# Mutating a minibinder against glutathione S-transferase

The target is a bacterial glutathione S-transferase.

Target sequence: MRTIYKICPDSAWRQAERDGVFRGSADDVRDGFIHFSTATQVEGTARKHFVGQTGLLLIAIDADGLGEALRWEISRGGEPFPHLYGELDLRHVTAVLDMPARADGYHDIPELAP

Starting binder: MLPRVFSIEEVIEFVDMMKKNGYTHVTFVLVKGDEIKEYEAELNEESIEKDLEKIIEDVKDGWQIPLLRFKKKQ

Backbone model:
Amino acid sequence: MRTIYKICPDSAWRQAERDGVFRGSADDVRDGFIHFSTATQVEGTARKHFVGQTGLLLIAIDADGLGEALRWEISRGGEPFPHLYGELDLRHVTAVLDMPARADGYHDIPELAP
Amino acid sequence: MLPRVFSIEEVIEFVDMMKKNGYTHVTFVLVKGDEIKEYEAELNEESIEKDLEKIIEDVKDGWQIPLLRFKKKQ
Repeated sequence: MRTIYKICPDSAWRQAERDGVFRGSADDVRDGFIHFSTATQVEGTARKHFVGQTGLLLIAIDADGLGEALRWEISRGGEPFPHLYGELDLRHVTAVLDMPARADGYHDIPELAP
Repeated sequence: MLPRVFSIEEVIEFVDMMKKNGYTHVTFVLVKGDEIKEYEAELNEESIEKDLEKIIEDVKDGWQIPLLRFKKKQ
């Protein structure tokens, strides 16, 4: 099983829980697909886009459950990232982890399943 | 494709890993047909052992575990 990850504000995730589906961040909607990270990409994503933000969750998703809508596409930097063309049905979410900010603005990220 | 569910072994391994990473609480989300229930436990040996025994009994009774939540309090 392959696990992929989404960094998400707690408030946006609570809305997704009410809806039963996560429709993506504003950037995801603009781009036309939901951006995910692999286990090794999470720290880079957090450092580039979330520095200083509190109230974040790290959402673990079973990539195998997403089917053909999940595509691995090269983005800036030459590394493929998982992109979901569609909404995320929360039934594919396997874990919800706190991702607390440290005093230096970076985040505590646990060892993640690949 | 059917949603993923955790085996008891996978739950134990995940809980142990998250405890090593400094997480303090786990919520086990269990489903059986249309029924949903949750157990929240502190990640310490005495408390978690009791909750794992309940989870094992629930799995024997047909409950599945599709979701774990972990909190890092303090």

All structures here are modeled, so every effect on binding is a prediction rather than a measurement.

1. Problem: With the starting binder as the baseline, what does P3Y/F6L do? Solution: Computed binding goes down sharply. Binder loop residues P3 and F6 rest on target R91 and T94, respectively, but the mutant cannot be placed reliably, and neither mutation can be singled out.

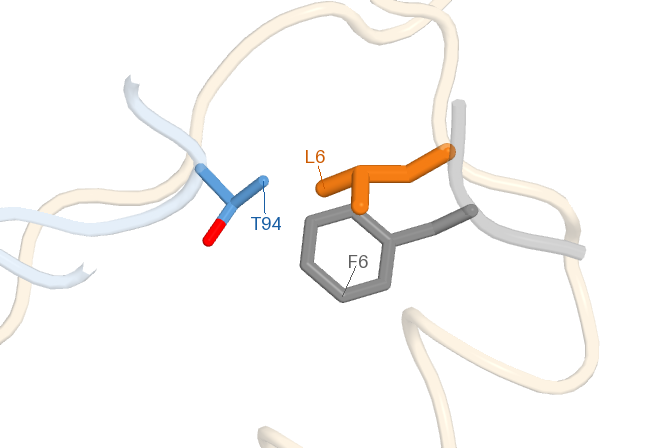
F6L near target T94, with the old side chain gray, the new one orange and the target blue. Each close-up shows one of several predicted models, with close polar atoms joined by dashes; only those that persist from model to model count as bonds in the text.

2. Problem: How does M1S/N21R fare? Solution: It is predicted to be very harmful. Binder M1 only grazes the target, whereas N21, in the first helix, touches target P110 and hydrogen-bonds to the E111 backbone. A long arginine may fit poorly there, though the mutant gives no dependable pose to check.

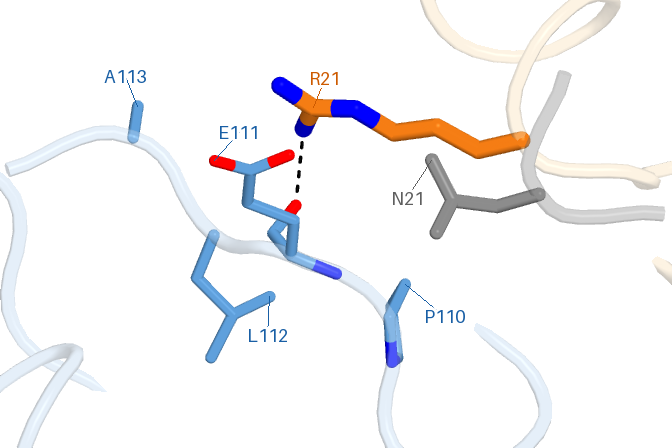
N21R near target P110, E111, L112 and A113.

3. Problem: What follows from the loop mutations R4E/K72L? Solution: Computed binding falls steeply, leaving no trustworthy pose. In the baseline, R4 lies against target M1, D62 and T94, while binder K72 forms a salt bridge with target D108. Glutamate may repel D62, and leucine cannot keep the bridge.

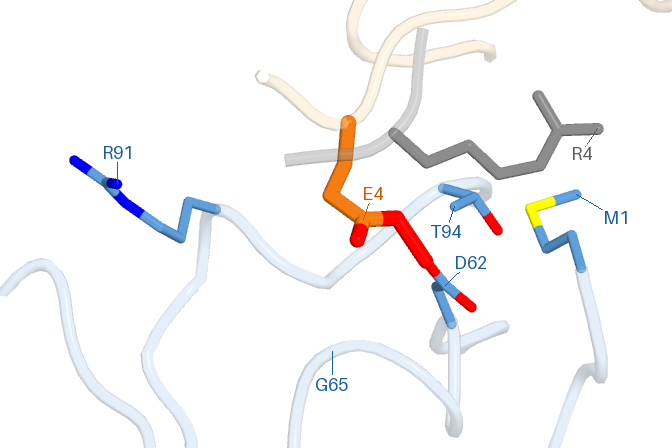
R4E near target M1, D62 and T94.

4. Problem: What about R4Q alone? Solution: It is predicted to be harmful. Glutamine keeps target D62 but loses M1 and T94, and binder P3 comes off target R91. This suggests that the position needs a side chain large enough to span the patch.

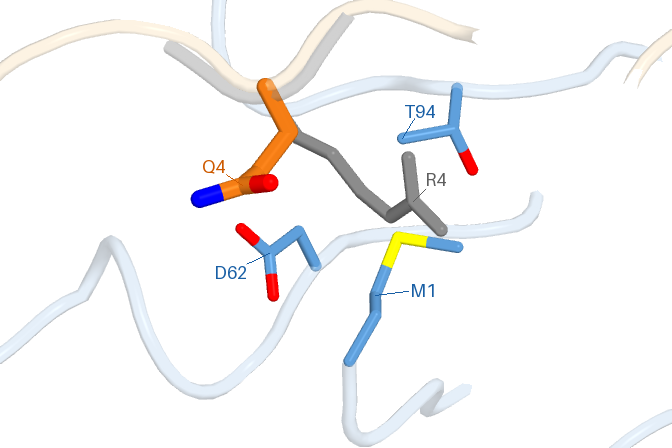
R4Q near target M1, D62 and T94.

5. Problem: Does F6V/L67N raise or lower computed binding? Solution: It goes far down. Binder V6 loses target T94, while position 67, on the binder's third strand, exchanges target T94 and A95 for V96. The pose shifts, and binder M18 leaves target L97 and P110. New salt bridges from binder R69 apparently cannot replace the lost hydrophobic packing.

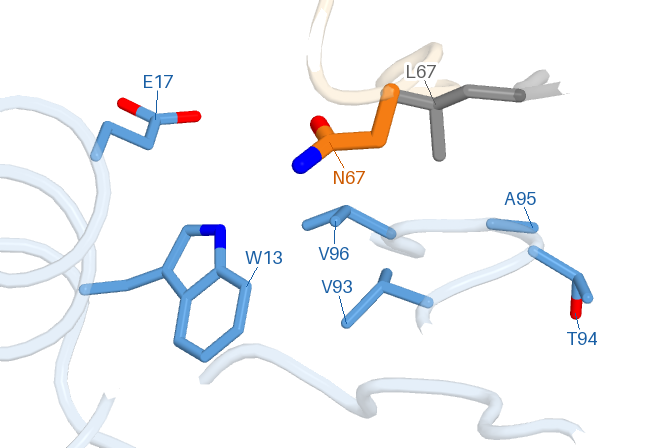
L67N near target V93, T94, A95 and V96.

6. Problem: What is the effect of M1Q/K19L? Solution: It is predicted to be helpful and becomes the baseline. Binder Q1 settles against target G65, which the methionine only brushed. Helix position 19 makes no lasting target contact before or after, though leucine might stabilize the binder's helix. Either mutation could be responsible.

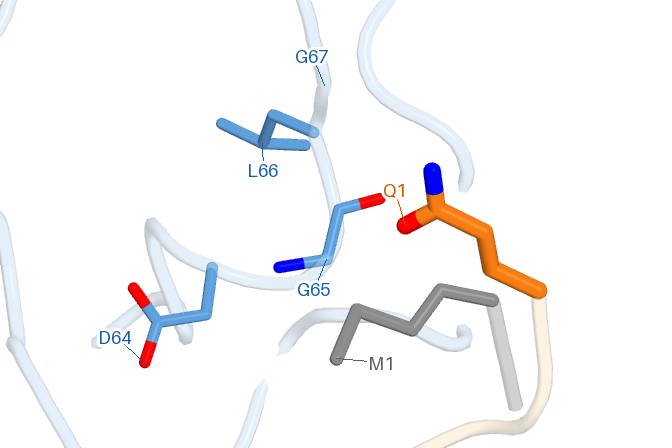
M1Q near target D64 and G65.

7. Problem: How does F6V/L67I compare with this baseline? Solution: Computed binding drops heavily, despite new contacts elsewhere. Binder V6 still reaches target T94, but binder I67 keeps only target V93, giving up T94 and A95. Isoleucine branches closer to the backbone than leucine, so shape may matter here alongside hydrophobicity.

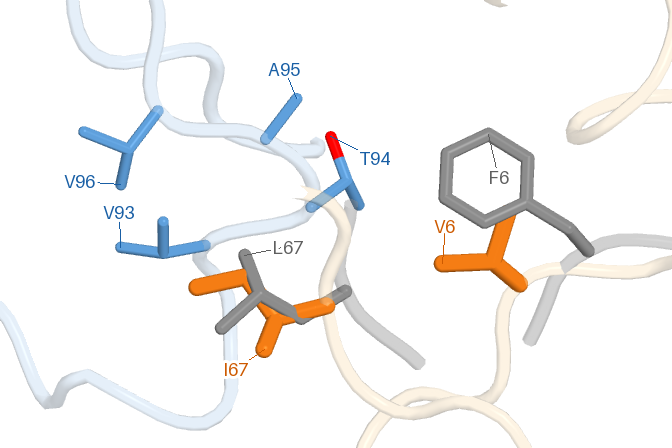
F6V/L67I near target V93, T94, A95 and V96.

8. Problem: What does L67F do? Solution: It is predicted to be harmful. The ring retains target V93, T94 and A95 and adds V96, so lost contacts cannot explain the result. Phenylalanine may simply be too bulky to sit comfortably beside the target strand.

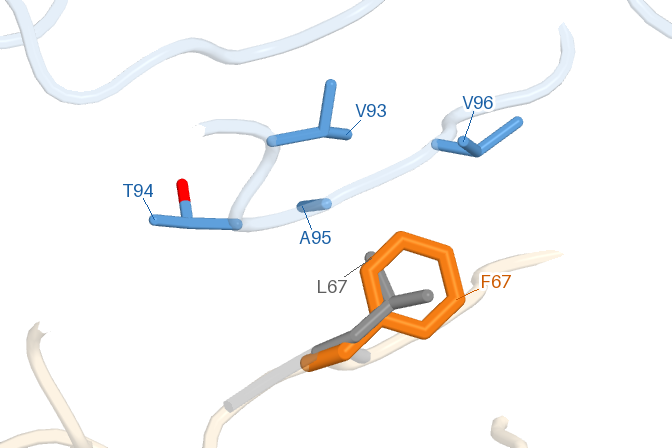
L67F near target V93, T94, A95 and V96.

9. Problem: Where does F14Y/R69Q take computed binding? Solution: Far down. In the binder's helix, Y14 still meets target A95, but on its third strand Q69 only skims target V96, where arginine packed. The pose also moves. Burying a hydroxyl, shortening the strand residue or both could be costly.

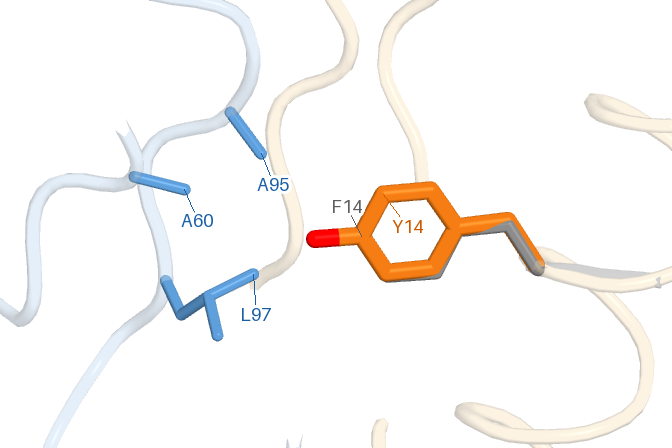
F14Y near target A60, A95 and L97.

10. Problem: What happens with F6L by itself? Solution: Computed binding goes down. Leucine keeps target T94 and adds M1, and the binder's opening loop gains hydrogen bonds to target R91 and a salt bridge to D62. However, binder K72 loses its bridge to target D108, which may outweigh those gains.

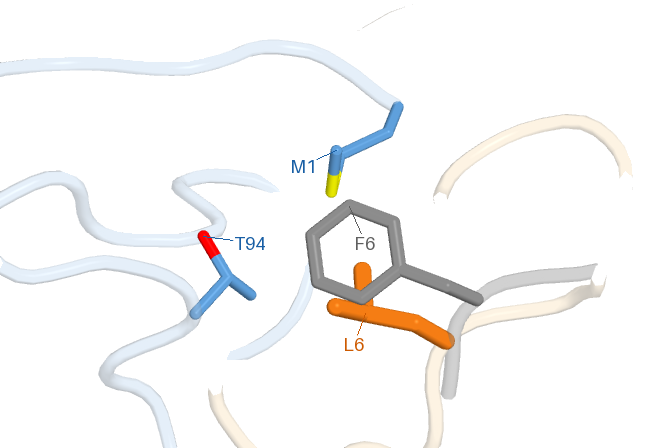
F6L near target M1 and T94.

11. Problem: What happens with P3Y by itself? Solution: Computed binding goes up, and the mutation joins the baseline. Tyrosine keeps the contact with target R91 and extends to H92, plausibly because a broad ring covers more of this helical patch than proline can. In hindsight, F6L or the combination is the likelier trouble in trial 1.

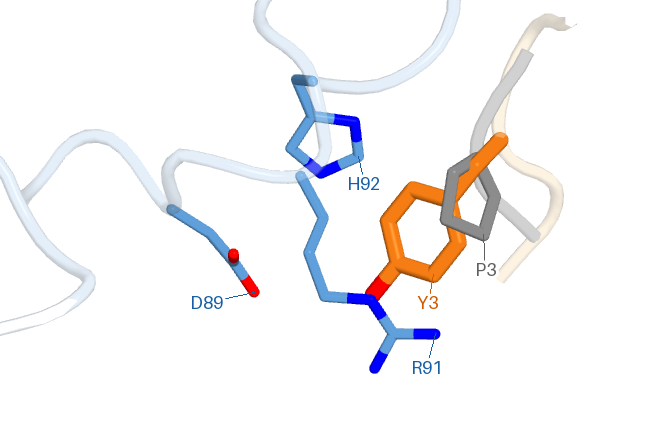
P3Y near target D89, R91 and H92.

12. Problem: How does the binder respond to P66V? Solution: The mutation is predicted to be very harmful. Either residue in this loop only grazes target V93 and T94, yet binder Y3 loses target H92. Proline restricts the backbone, so it may hold the adjoining strand in a useful position.

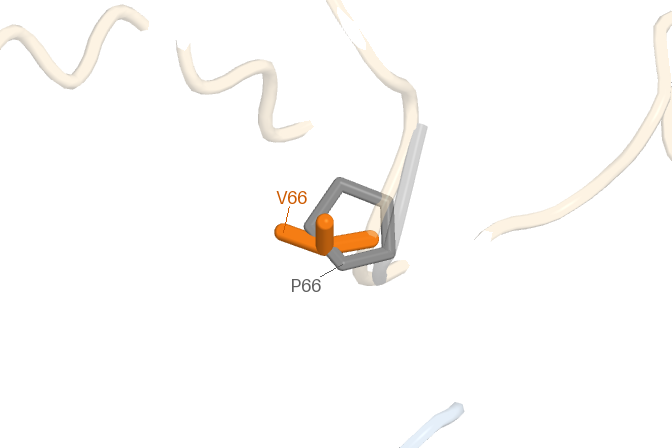
P66V, with no target residue near enough to draw.

13. Problem: What about I65V, next door? Solution: Computed binding falls a long way. Neither side chain has a lasting target contact, so the interface offers no explanation. The missing methyl group might matter to the binder's own packing.

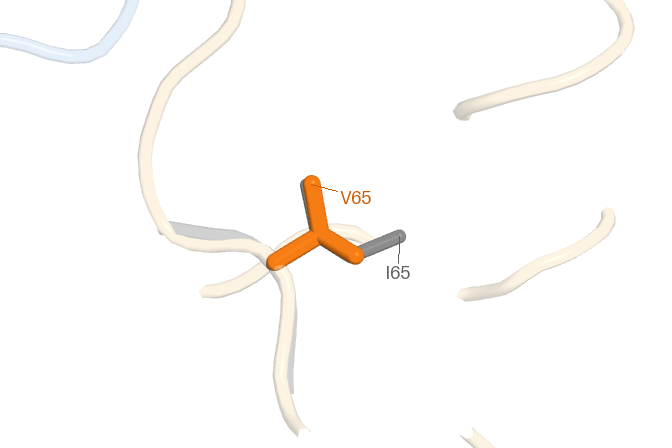
I65V, with no target residue within drawing range.

14. Problem: What comes of N21L/K71D? Solution: It is predicted to be severely harmful, and no reliable pose emerges. In the baseline, N21 touches target P110, and strand residue K71 lies against target D98. Aspartate would bring like charges together, while leucine lacks the amide that can bond to the target backbone.

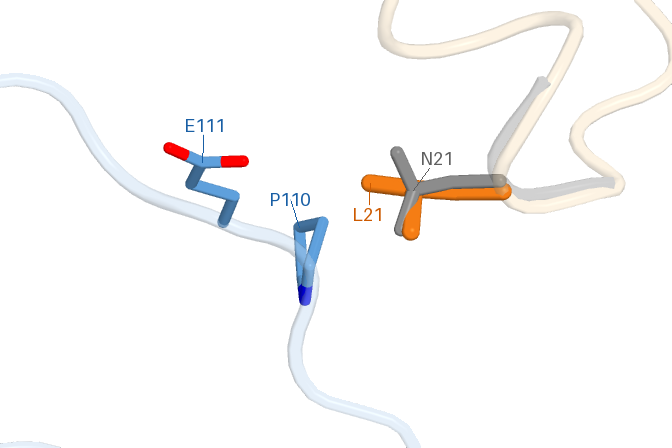
N21L overlaid on the earlier design's pose, near target P110 and E111.

15. Problem: Which way does Y3A/F6K move computed binding? Solution: It goes down. Alanine gives up target R91 and H92, and lysine scarcely reaches T94. Between them, binder R4 loses its packing on target M1, D62 and T94. Removing both rings seems to loosen the whole loop.

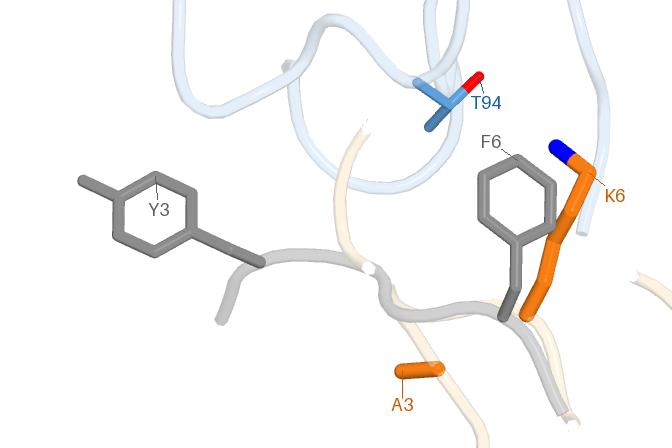
Y3A/F6K near target T94, with the old binder overlaid on the new pose.

16. Problem: What results from R4Y/M17R? Solution: It is predicted to be helpful and becomes the baseline. Binder Y4 covers target M1, D62 and T94 as arginine did, suggesting that positive charge is dispensable there. In the binder's helix, R17 keeps methionine's contact with target E111 and adds a hydrogen bond to its backbone. The credit cannot be divided between the mutations.

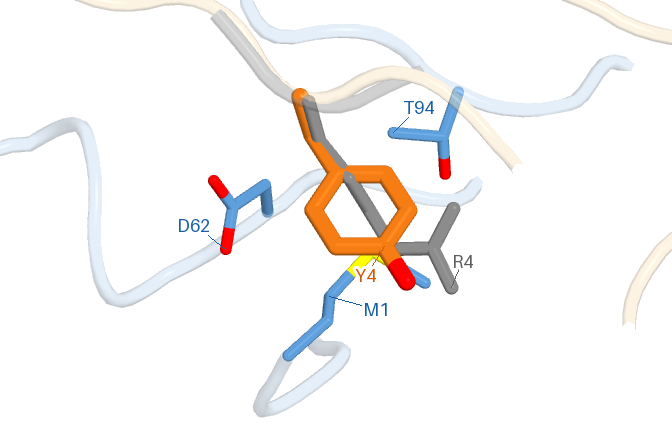
R4Y near target M1, D62 and T94.

17. Problem: How does Y4F/M18F perform? Solution: Computed binding goes down greatly, and the mutant has no dependable placement. Y4F removes a hydroxyl from the ring beside target D62, while M18F replaces a flexible helix side chain on target L97 and P110 with a rigid ring. Lost polarity or crowding could each contribute.

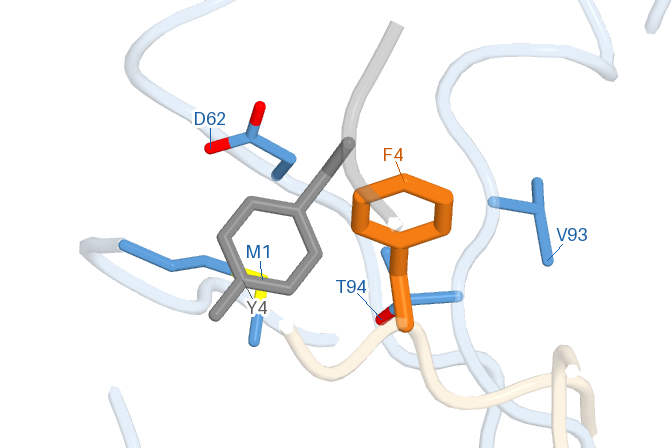
Y4F overlaid on the earlier design's pose, near target M1, D62 and T94.

The best design is the baseline from trial 16. It carries M1Q/P3Y/R4Y/M17R/K19L and is predicted to bind far better than the start, with a confidently modeled interface.

Final binder: QLYYVFSIEEVIEFVDRMLKNGYTHVTFVLVKGDEIKEYEAELNEESIEKDLEKIIEDVKDGWQIPLLRFKKKQ

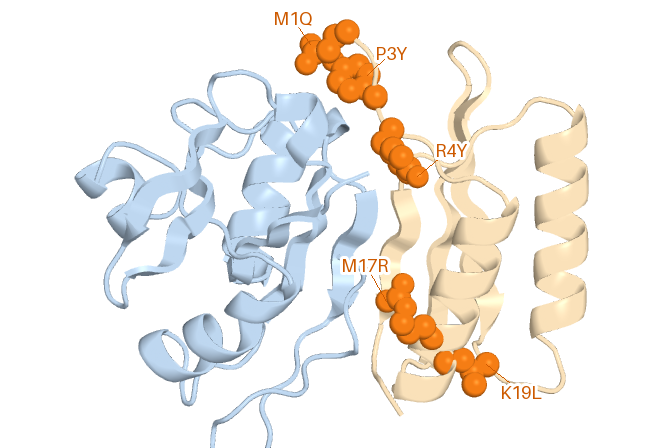
The final complex, with the target pale blue, the binder pale orange and side chains that differ from the start as orange spheres.

The predictions favor a binder that pairs with the target's strand from T94 to D98, here through backbone hydrogen bonds from binder L68 and F70. Leucine is preferred at binder position 67, and hydrophobic F14 and M18 cover target A95, L97 and P110. Binder Y23 and K71 meet target D98, while binder K72 supplies a positive partner for target D108.

The predicted gains lie around this core. In the binder's opening loop, the models favor Q1, which ends up hydrogen-bonded to target H92, tyrosine at position 3 against target R91 and H92, and aromatic Y4 and F6 over target M1 and T94. In its helix, they favor polar R17 and N21, which bond to the backbone of target E111. Q1, Y4, R17 and L19 have support only as members of pairs.

The predictions disfavor shrinking the loop's large side chains, replacing binder L67, and altering binder I65 or P66 despite their scant target contact. More tentatively, since the evidence comes from paired mutations, they argue against acidic residues facing target D62 or D98 and extra bulk at binder positions 14, 18 and 21.